The chemical problem at this site on the JAB domain-containing protein from Terapinvirus is one of mixed surfaces. An exposed strand offers backbone hydrogen bonds, while around it acidic and basic side chains lie among aromatic rings and prolines. A binder has to cover nonpolar surface without stranding the polar groups from which it displaces water.

The target sequence is: MTATAFVQRSFPEPFDQVLIDKLLSKWSIGDERCGVILVGGTILELTNGMDDPSHSFGLLQEEIEDVFRAYGKDSIAAVWHTHPNNKTRPSEEDREGWPTGSLRYLIVTQSEVAEWANPFDRLY

The starting design, a 67-residue minibinder, is: RVVREAREIYYRDGDYYVNAYIYELDDGGFWVVVRVFRDGDEVARRYRIFPYLPDEYDVRSFDFFAR

Co-folded model of the target and the binder:
């Protein structure tokens, strides 16, 4: 008898301490910095494409396509950006700027990194 | 680099269950991974480094959610 298995998605493993330290080093006063993390852990910083980068971030589609060209279409595991105001929750502007997909979502503050399973959920 | 797991802290905060895992680093600091659950689903994680062994008060001071 073939049982129908309930596929419970495995929660991803936590990011390791070395990667977290590297992300924390991206934080600065001023503009939000942003980028991606490749499968395998490589952190890439990308251009913040917003007109007012002190309060929002936006990834440039051309840069994302460059990453796919260089590393493959499935190469991006996570997206990250820094919050100079040290708030760990996504802003409304963040929700508008984040790509959708099978991605991990990280906000970097001065003292911590916050990962959100669904940053588009306003019930946080 | 992680030397050992130093402490686990579990508590409930309203509708959320919080599991904090605290690891001692080889430089004497502590690396904390906090996993936050609602209705059995993991909704958030927080990663932080402390220069001392944090307790439940330190973990609870994270700004998780609007109340």
């Amino acid at each position: 008898m073939t049982a129908t298995a309930f596929v419970q998605r495995s929660f991803p493993e936590p990011f390791d301490q070395v990667l977290i330290d590297k992300l924390l080093s991206k934080w600065s006063i001023g503009d939000e910095r942003c980028g991606v993390i490749l499968v395998g852990g490589t952190i890439l910083e990308l251009t913040n494409g917003m007109d007012d980068p002190s309060h929002s971030f936006g990834l440039l589609q051309e840069e994302i396509e460059d990453v796919f060209r260089a590393y493959g279409k499935d190469s991006i595991a996570a997206v990250w950006h820094t919050h100079p105001n040290n708030k760990t929750r996504p802003s409304e502007e963040d929700r508008e700027g984040w790509p959708t997909g099978s991605l991990r979502y990280l906000i970097v503050t001065q003292s911590e990194v916050a990962e959100w399973a669904n940053p588009f959920d306003r019930l946080y | 680099r992680v030397v050992r797991e130093a402490r686990e802290i579990y508590y409930r905060d309203g509708d959320y269950y919080v599991n904090a895992y605290i690891y001692e680093l080889d430089d004497g600091g502590f690396w904390v991974v906090v996993r936050v659950f609602r209705d059995g689903d993991e909704v958030a994680r927080r990663y932080r480094i402390f220069p001392y062994l944090p307790d439940e008060y330190d973990v609870r001071s994270f700004d998780f959610f609007a109340r």

All structures and outcomes here are computed predictions, and none has been measured. Each step edits the current lead, meaning the best binder so far, and is judged against it.

Step 1, p.Glu42Val, leaves the binder's predicted hold on the target about as it was. Position 42, on the binder's fourth strand, rests against target Phe11 as either glutamate or valine. This suggests that the contact uses the side chain's carbon atoms and does not need its charge. The starting design remains the current lead.

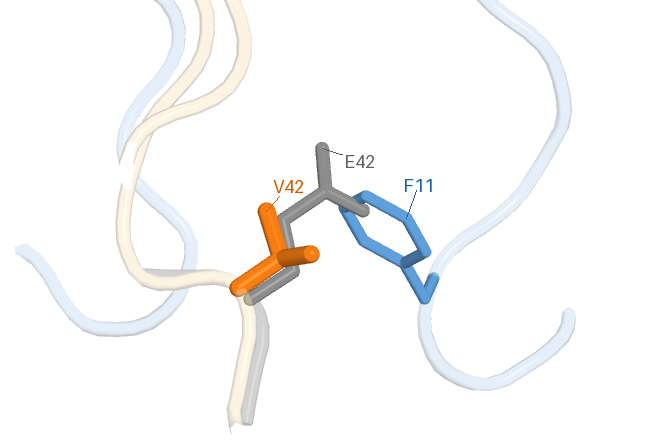
The edit p.Glu42Val beside target Phe11, with the old side chain in gray, the new one in orange and the target in blue. In every panel, a dashed line is a polar contact in that particular model; the description keeps to bonds found in a majority of the models.

Step 2 pairs p.Val43Ile with p.Arg45Tyr and, per the model, probably impairs recognition of the target severely. In the current lead, both positions pair their backbones with the target strand, Val43 with target Ala117 and Arg45 with target Glu115. The arginine also forms a salt bridge with Glu115 and hydrogen bonds to the target backbone at Pro12 and Glu13. The variant cannot be placed reliably. Losing the arginine's polar contacts may contribute, but the edits are not separated, and both are dropped.

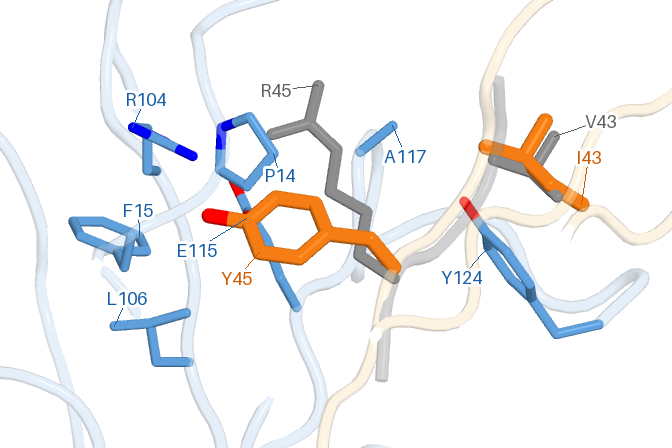
The edits p.Arg45Tyr and p.Val43Ile, overlaid on the earlier pose near target Pro14, Arg104, Glu115, Ala117 and Tyr124.

In step 3, the binder carries p.Tyr16His, p.Tyr47Glu, p.Arg48Trp and p.Phe65Trp, and its modelled association is strongly disfavored relative to the current lead. Binder Tyr16 and Phe65 only graze the target, and Arg48 leans on target Glu112. Tyr47, on the fourth strand, does much more: it nestles among target Pro14, Phe15, Ile20 and Val113, and hydrogen bonds to Glu115 and the backbones of Phe15 and Val113. No dependable pose emerges, but putting a carboxylate in this largely nonpolar niche is a plausible cause. None of the edits is kept.

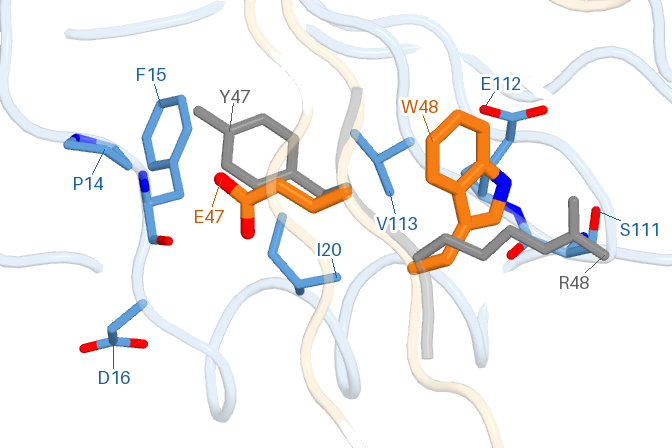
The edits p.Tyr47Glu and p.Arg48Trp, overlaid on the earlier pose among target Pro14, Phe15, Ile20, Glu112 and Val113.

Step 4, p.Phe62Leu, leaves the computed hold essentially unchanged. This binder loop position just brushes target Glu112 with either side chain, so the ring appears to add little there. Phe62 stays.

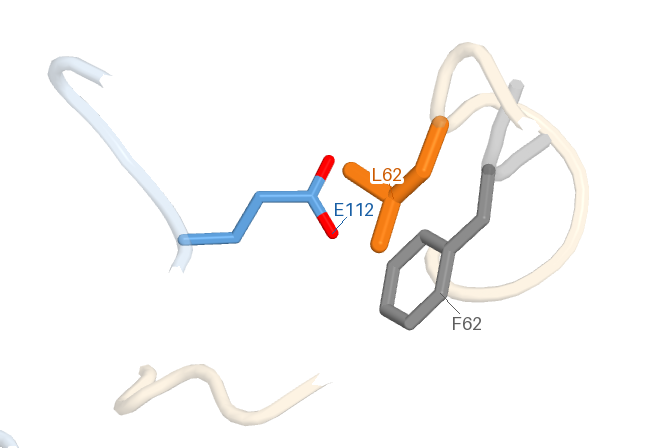
The edit p.Phe62Leu near target Glu112.

Step 5 makes p.Ala44Val, which, per the model, probably enhances recognition. On the fourth strand, Ala44 contacts target Trp116, whereas valine reaches Ala114 as well. Its branched side chain suits a strand and likely fills this nonpolar space better. Elsewhere, binder Arg1 gains contact with target Gln17, binder Trp31 trades target Phe15 for Ile20, and the backbone of binder Val43 loses its hydrogen bond to target Tyr124. The Val44 variant becomes the current lead.

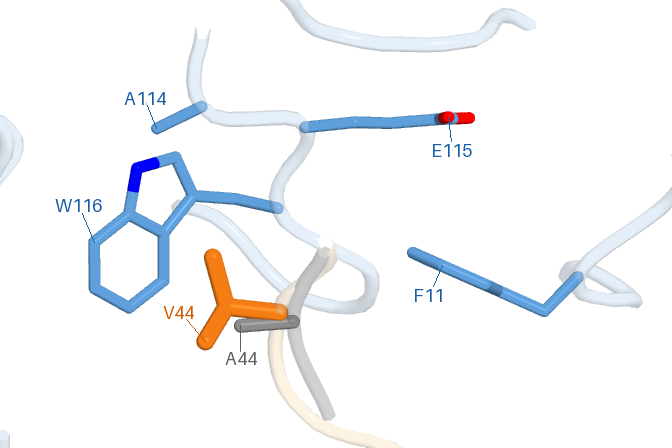
The edit p.Ala44Val with target Phe11, Ala114, Glu115 and Trp116.

With p.Ala66Asn in step 6, predicted association is on par with the current lead. Ala66, in the binder's terminal loop, skims target Arg89, and asparagine finds no lasting partner. Binder Arg1 and Val33 also stop packing against target Gln17 and Pro14, respectively, at no evident cost. The edit is set aside.

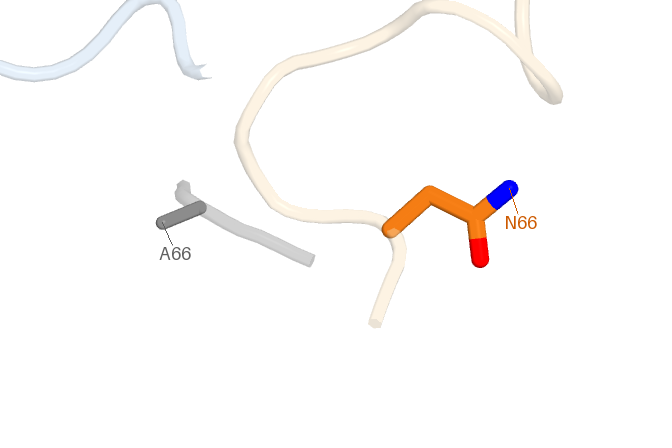
The edit p.Ala66Asn, with the old binder overlaid on the new pose and no target residue near enough to draw.

Step 7 combines p.Arg1Met, p.Val44Ala, p.Arg45Gln and p.Arg46Thr, leaving the predicted hold far looser. In the current lead, Arg1 hydrogen bonds to target Gln17, Arg45 to the backbone of target Pro12, and Arg46 forms a salt bridge with target Glu112. The variant, which has no trustworthy pose, undoes the valine gain and removes positive charge facing an acidic stretch. Either could matter, and the current lead stands.

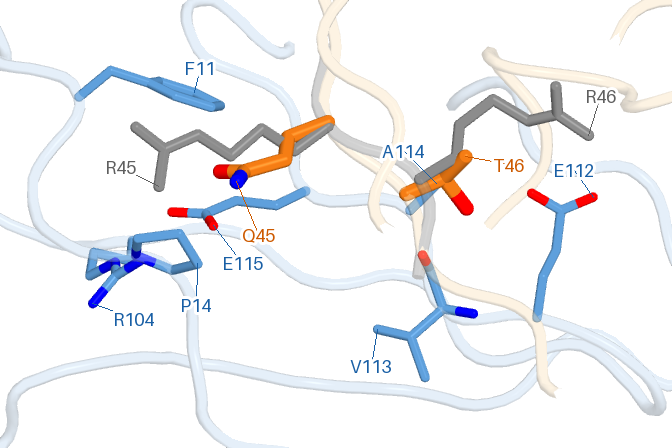
The edits p.Arg45Gln and p.Arg46Thr, overlaid on the earlier pose near target Phe11, Arg104, Glu112 and Glu115.

Step 8 brings together p.Leu25Asn, p.Glu42Met, p.Val43Ile and p.Arg45Tyr, and the model suggests that recognition probably stays intact. On the second strand, Asn25 replaces leucine's packing against target Gln17 with a hydrogen bond. Met42 touches target Ala117 as well as Phe11, and Ile43 keeps valine's contacts. Tyr45 preserves the hydrogen bonds to the target backbone at Pro12 and Glu115 while lying against Pro12, Pro14 and Glu115, and aromatic rings often sit well on prolines.

The pair from step 2 is therefore tolerated alongside binder Asn25, Met42 and Val44, though which of them makes the difference is unresolved. With no gain, the current lead is retained.

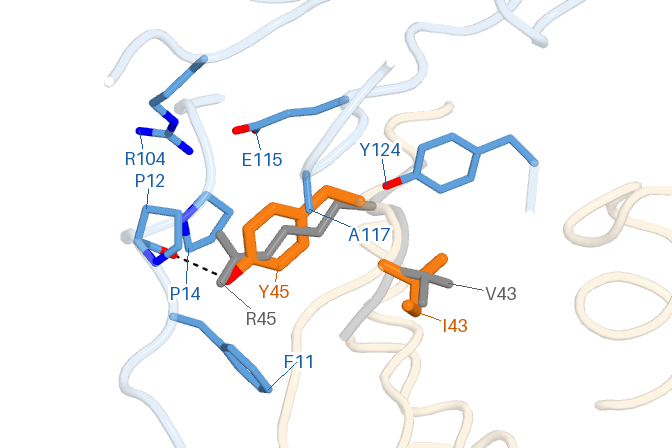
The edits p.Arg45Tyr and p.Val43Ile with target Phe11, Pro12, Pro14, Glu115, Ala117 and Tyr124.

For the binder carrying p.Arg45Glu in step 9, computed association is heavily disfavored. Binder Arg45 sits near target Arg104, so reversing its charge might look helpful. However, target Glu115 is also close, and glutamate cannot donate a side-chain hydrogen bond to the backbone of target Pro12, as arginine and tyrosine can. Repulsion and a missing donor are reasonable inferences, although the model settles on no pose that could show them. Arg45 stays.

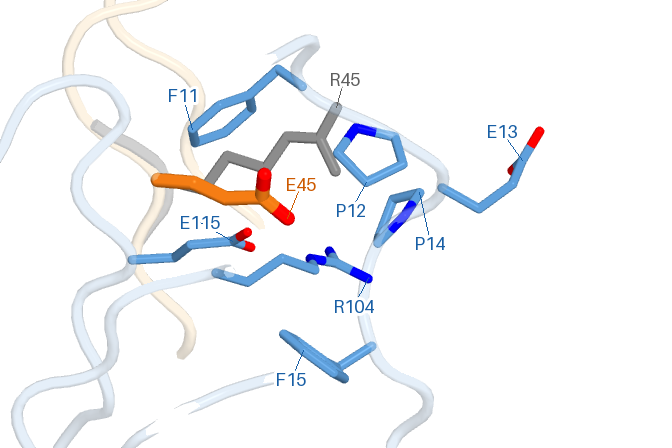
The edit p.Arg45Glu, overlaid on the earlier pose near target Pro12, Glu13, Arg104 and Glu115.

Step 10, p.Trp31Tyr with p.Arg35His, leaves the predicted hold tighter. Both positions lie on the third strand. Tyr31 keeps tryptophan's contacts with target Gln17 and Ile20, adds Asp16, and hydrogen bonds to the backbone of Phe15. His35 only grazes target Pro14, where arginine had no steady partner, and binder Arg1 stops packing against target Gln17. A ring that also supplies a well-placed hydroxyl is an attractive explanation, but neither edit is tested alone. Both enter the current lead.

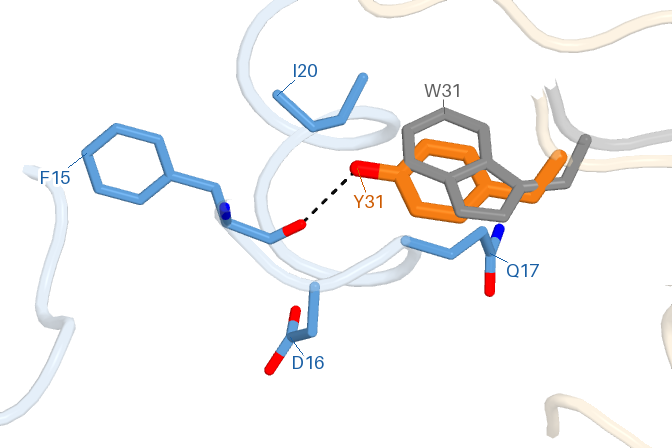
The edit p.Trp31Tyr with target Phe15, Asp16, Gln17 and Ile20.

Step 11 applies p.Ala66Asn to this new lead and, per the model, probably leaves recognition intact. Alanine and asparagine alike make only glancing contact with target Arg89, so the amide seems to have little to engage. It is not adopted.

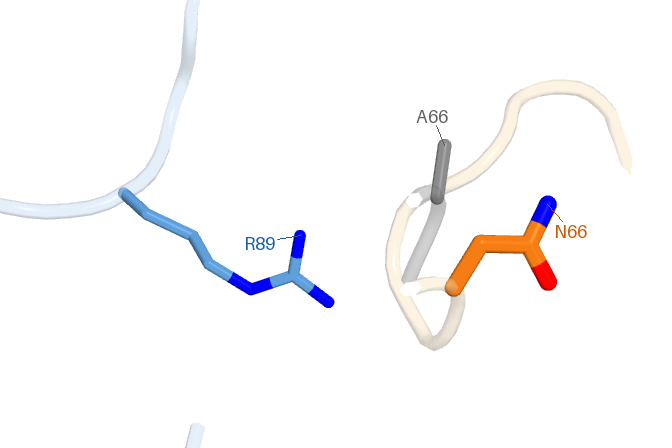
The edit p.Ala66Asn near target Arg89.

With p.Val43Ile and p.Ala66Asn in step 12, modelled association roughly matches the current lead. Like valine, Ile43 pairs its backbone with target Ala117 and rests on Tyr124, so its extra carbon brings no new partner. Asn66 loses alanine's faint contact with target Arg89. Neither edit is carried forward from this step.

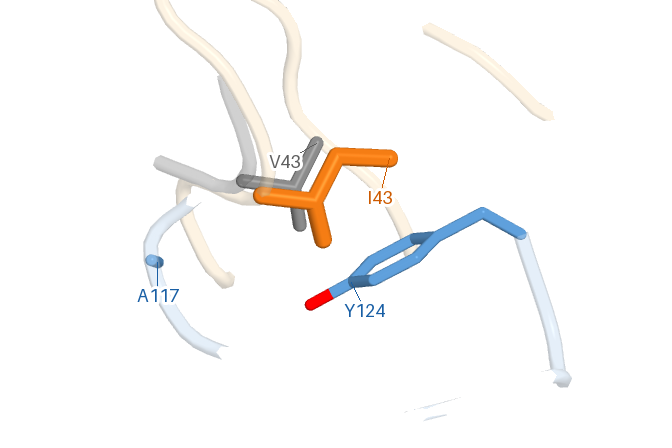
The edit p.Val43Ile with target Ala117 and Tyr124.

Step 13 combines p.Arg1Ser, p.Phe37Tyr, p.Val43Ile and p.Arg46Lys, and the computed hold becomes tighter. On the fourth strand, Lys46 gives up arginine's salt bridge with target Glu112 for a hydrogen bond to Thr88 and packing against Ala114. Binder Ile49 also gains contact with target Gln17. Position 1 remains marginal, position 37 on the third strand has no stable target contact before or after, and Ile43 behaves like valine. Lysine shows the clearest change in contacts, but the gain can only be assigned to the set. All four edits join the current lead.

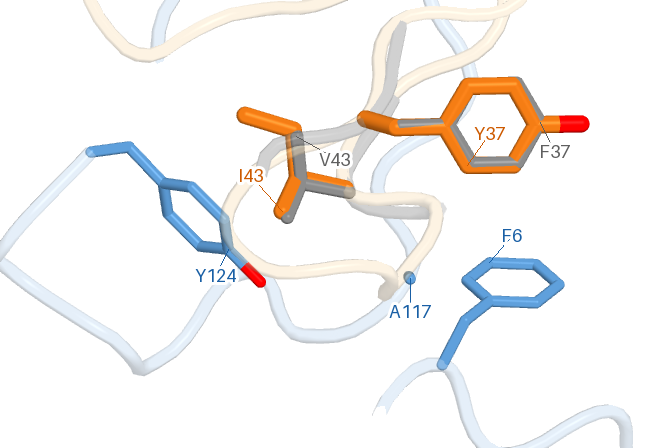
The edits p.Val43Ile and p.Phe37Tyr with target Phe6, Ala117 and Tyr124.

Step 14 makes p.Leu25Ser, p.Tyr31Gln, p.Glu42Met and p.Tyr47Ile, which, per the model, probably impair recognition greatly. Ser25 hydrogen bonds to target Gln17, but Gln31 scarcely reaches that residue, and position 42 loses target Phe11. Ile47 keeps target Ile20 and the backbone pairing with Val113, yet gives up the packing on Pro14, Phe15 and Val113 and the hydrogen bond to Glu115. Neither tyrosine's replacement bonds to the backbone of target Phe15.

The binder shifts, and new salt bridges from its Arg45 and Arg48 to target Glu115 and Glu112 do not compensate. Loss of the tyrosines is the likeliest cause, though it is not isolated. The variant is discarded.

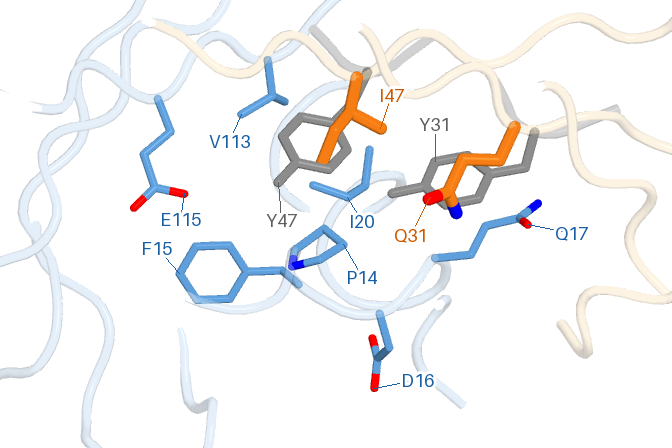
The edits p.Tyr47Ile and p.Tyr31Gln with target Pro14, Phe15, Gln17, Ile20, Val113 and Glu115.

For the binder carrying p.Ala66Asn in step 15, predicted association is level with the current lead. Asparagine brushes target Lys87 in addition to Arg89, and binder Arg48 gains a salt bridge with target Glu112, without apparent benefit. Ala66 stays.

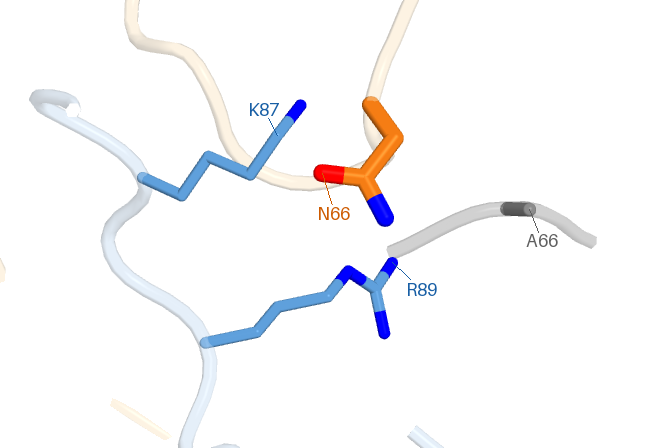
The edit p.Ala66Asn near target Lys87 and Arg89, with the old binder overlaid on the new pose.

Step 16 combines p.Ser1Gly, p.Glu42Ala, p.Arg45Tyr and p.Phe62Leu, leaving the expected hold much looser. Loop positions 1 and 62 have little contact to lose. In a shifted pose, however, Ala42 no longer meets target Phe11, and Tyr45 keeps none of arginine's hydrogen bonds. Binder Lys46 loses its bond to target Thr88, and binder Ile49 leaves target Gln17 and Asp21. Tyr45 may need support such as the Met42 it had in step 8, but these grouped edits cannot establish that. The current lead is unchanged.

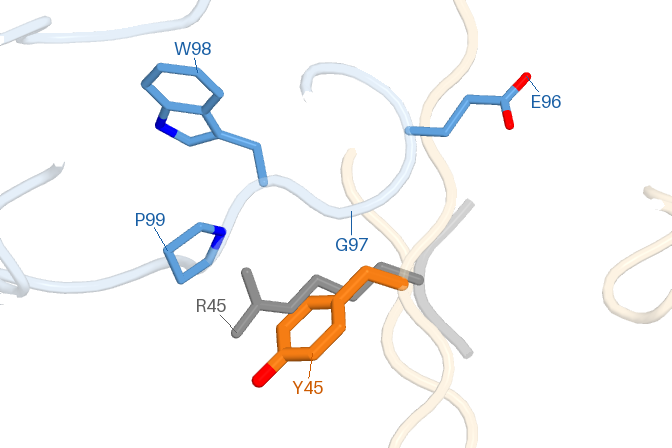
The edit p.Arg45Tyr with target Glu96, Gly97, Trp98 and Pro99, the old binder overlaid on the new pose.

The best design overall comes from step 13 and is predicted to bind far better than the start, with a confidently modelled interface. It carries p.Arg1Ser, p.Trp31Tyr, p.Arg35His, p.Phe37Tyr, p.Val43Ile, p.Ala44Val and p.Arg46Lys.

Its sequence is: SVVREAREIYYRDGDYYVNAYIYELDDGGFYVVVHVYRDGDEIVRKYRIFPYLPDEYDVRSFDFFAR

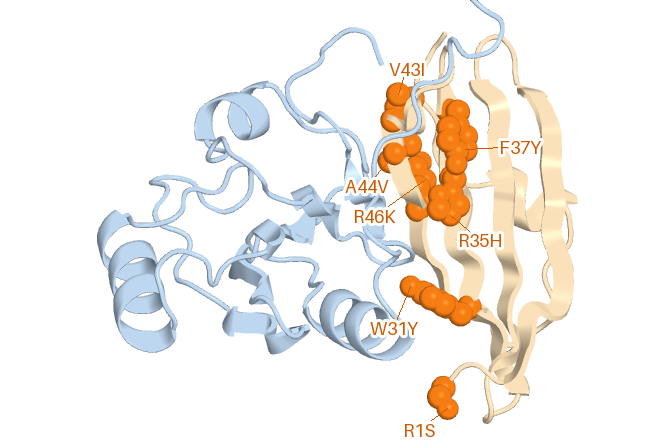
The whole final complex, with the target in pale blue, the binder in pale orange and side chains that differ from the start as orange spheres.

Against this target, the predictions favor a binder strand whose positions 43, 45 and 47 pair with the backbone of target Ala117, Glu115 and Val113. Along that strand, they favor valine or isoleucine at 43 against target Tyr124, and valine over alanine at 44 against target Trp116. Arginine is the most dependable choice at 45, donating a hydrogen bond to the backbone of target Pro12. Position 42 accepts glutamate or valine against target Phe11. On the evidence of grouped edits, lysine suits 46, near target Thr88, and tyrosines suit 31 and 47, where they cover target Ile20 and bond to the backbone of Phe15.

The predictions argue against glutamate at binder position 45, and tolerate tyrosine there in only one of the combinations tried. They also disfavor the sets of edits that remove binder Tyr47 or strip the positive charge from 45 and 46 together, while the changes tried at loop positions 62 and 66 offer no gain alone. The favored binder keeps its backbone pairing, fills the nonpolar space beside it, and points hydrogen bond donors at the target's exposed loop backbone.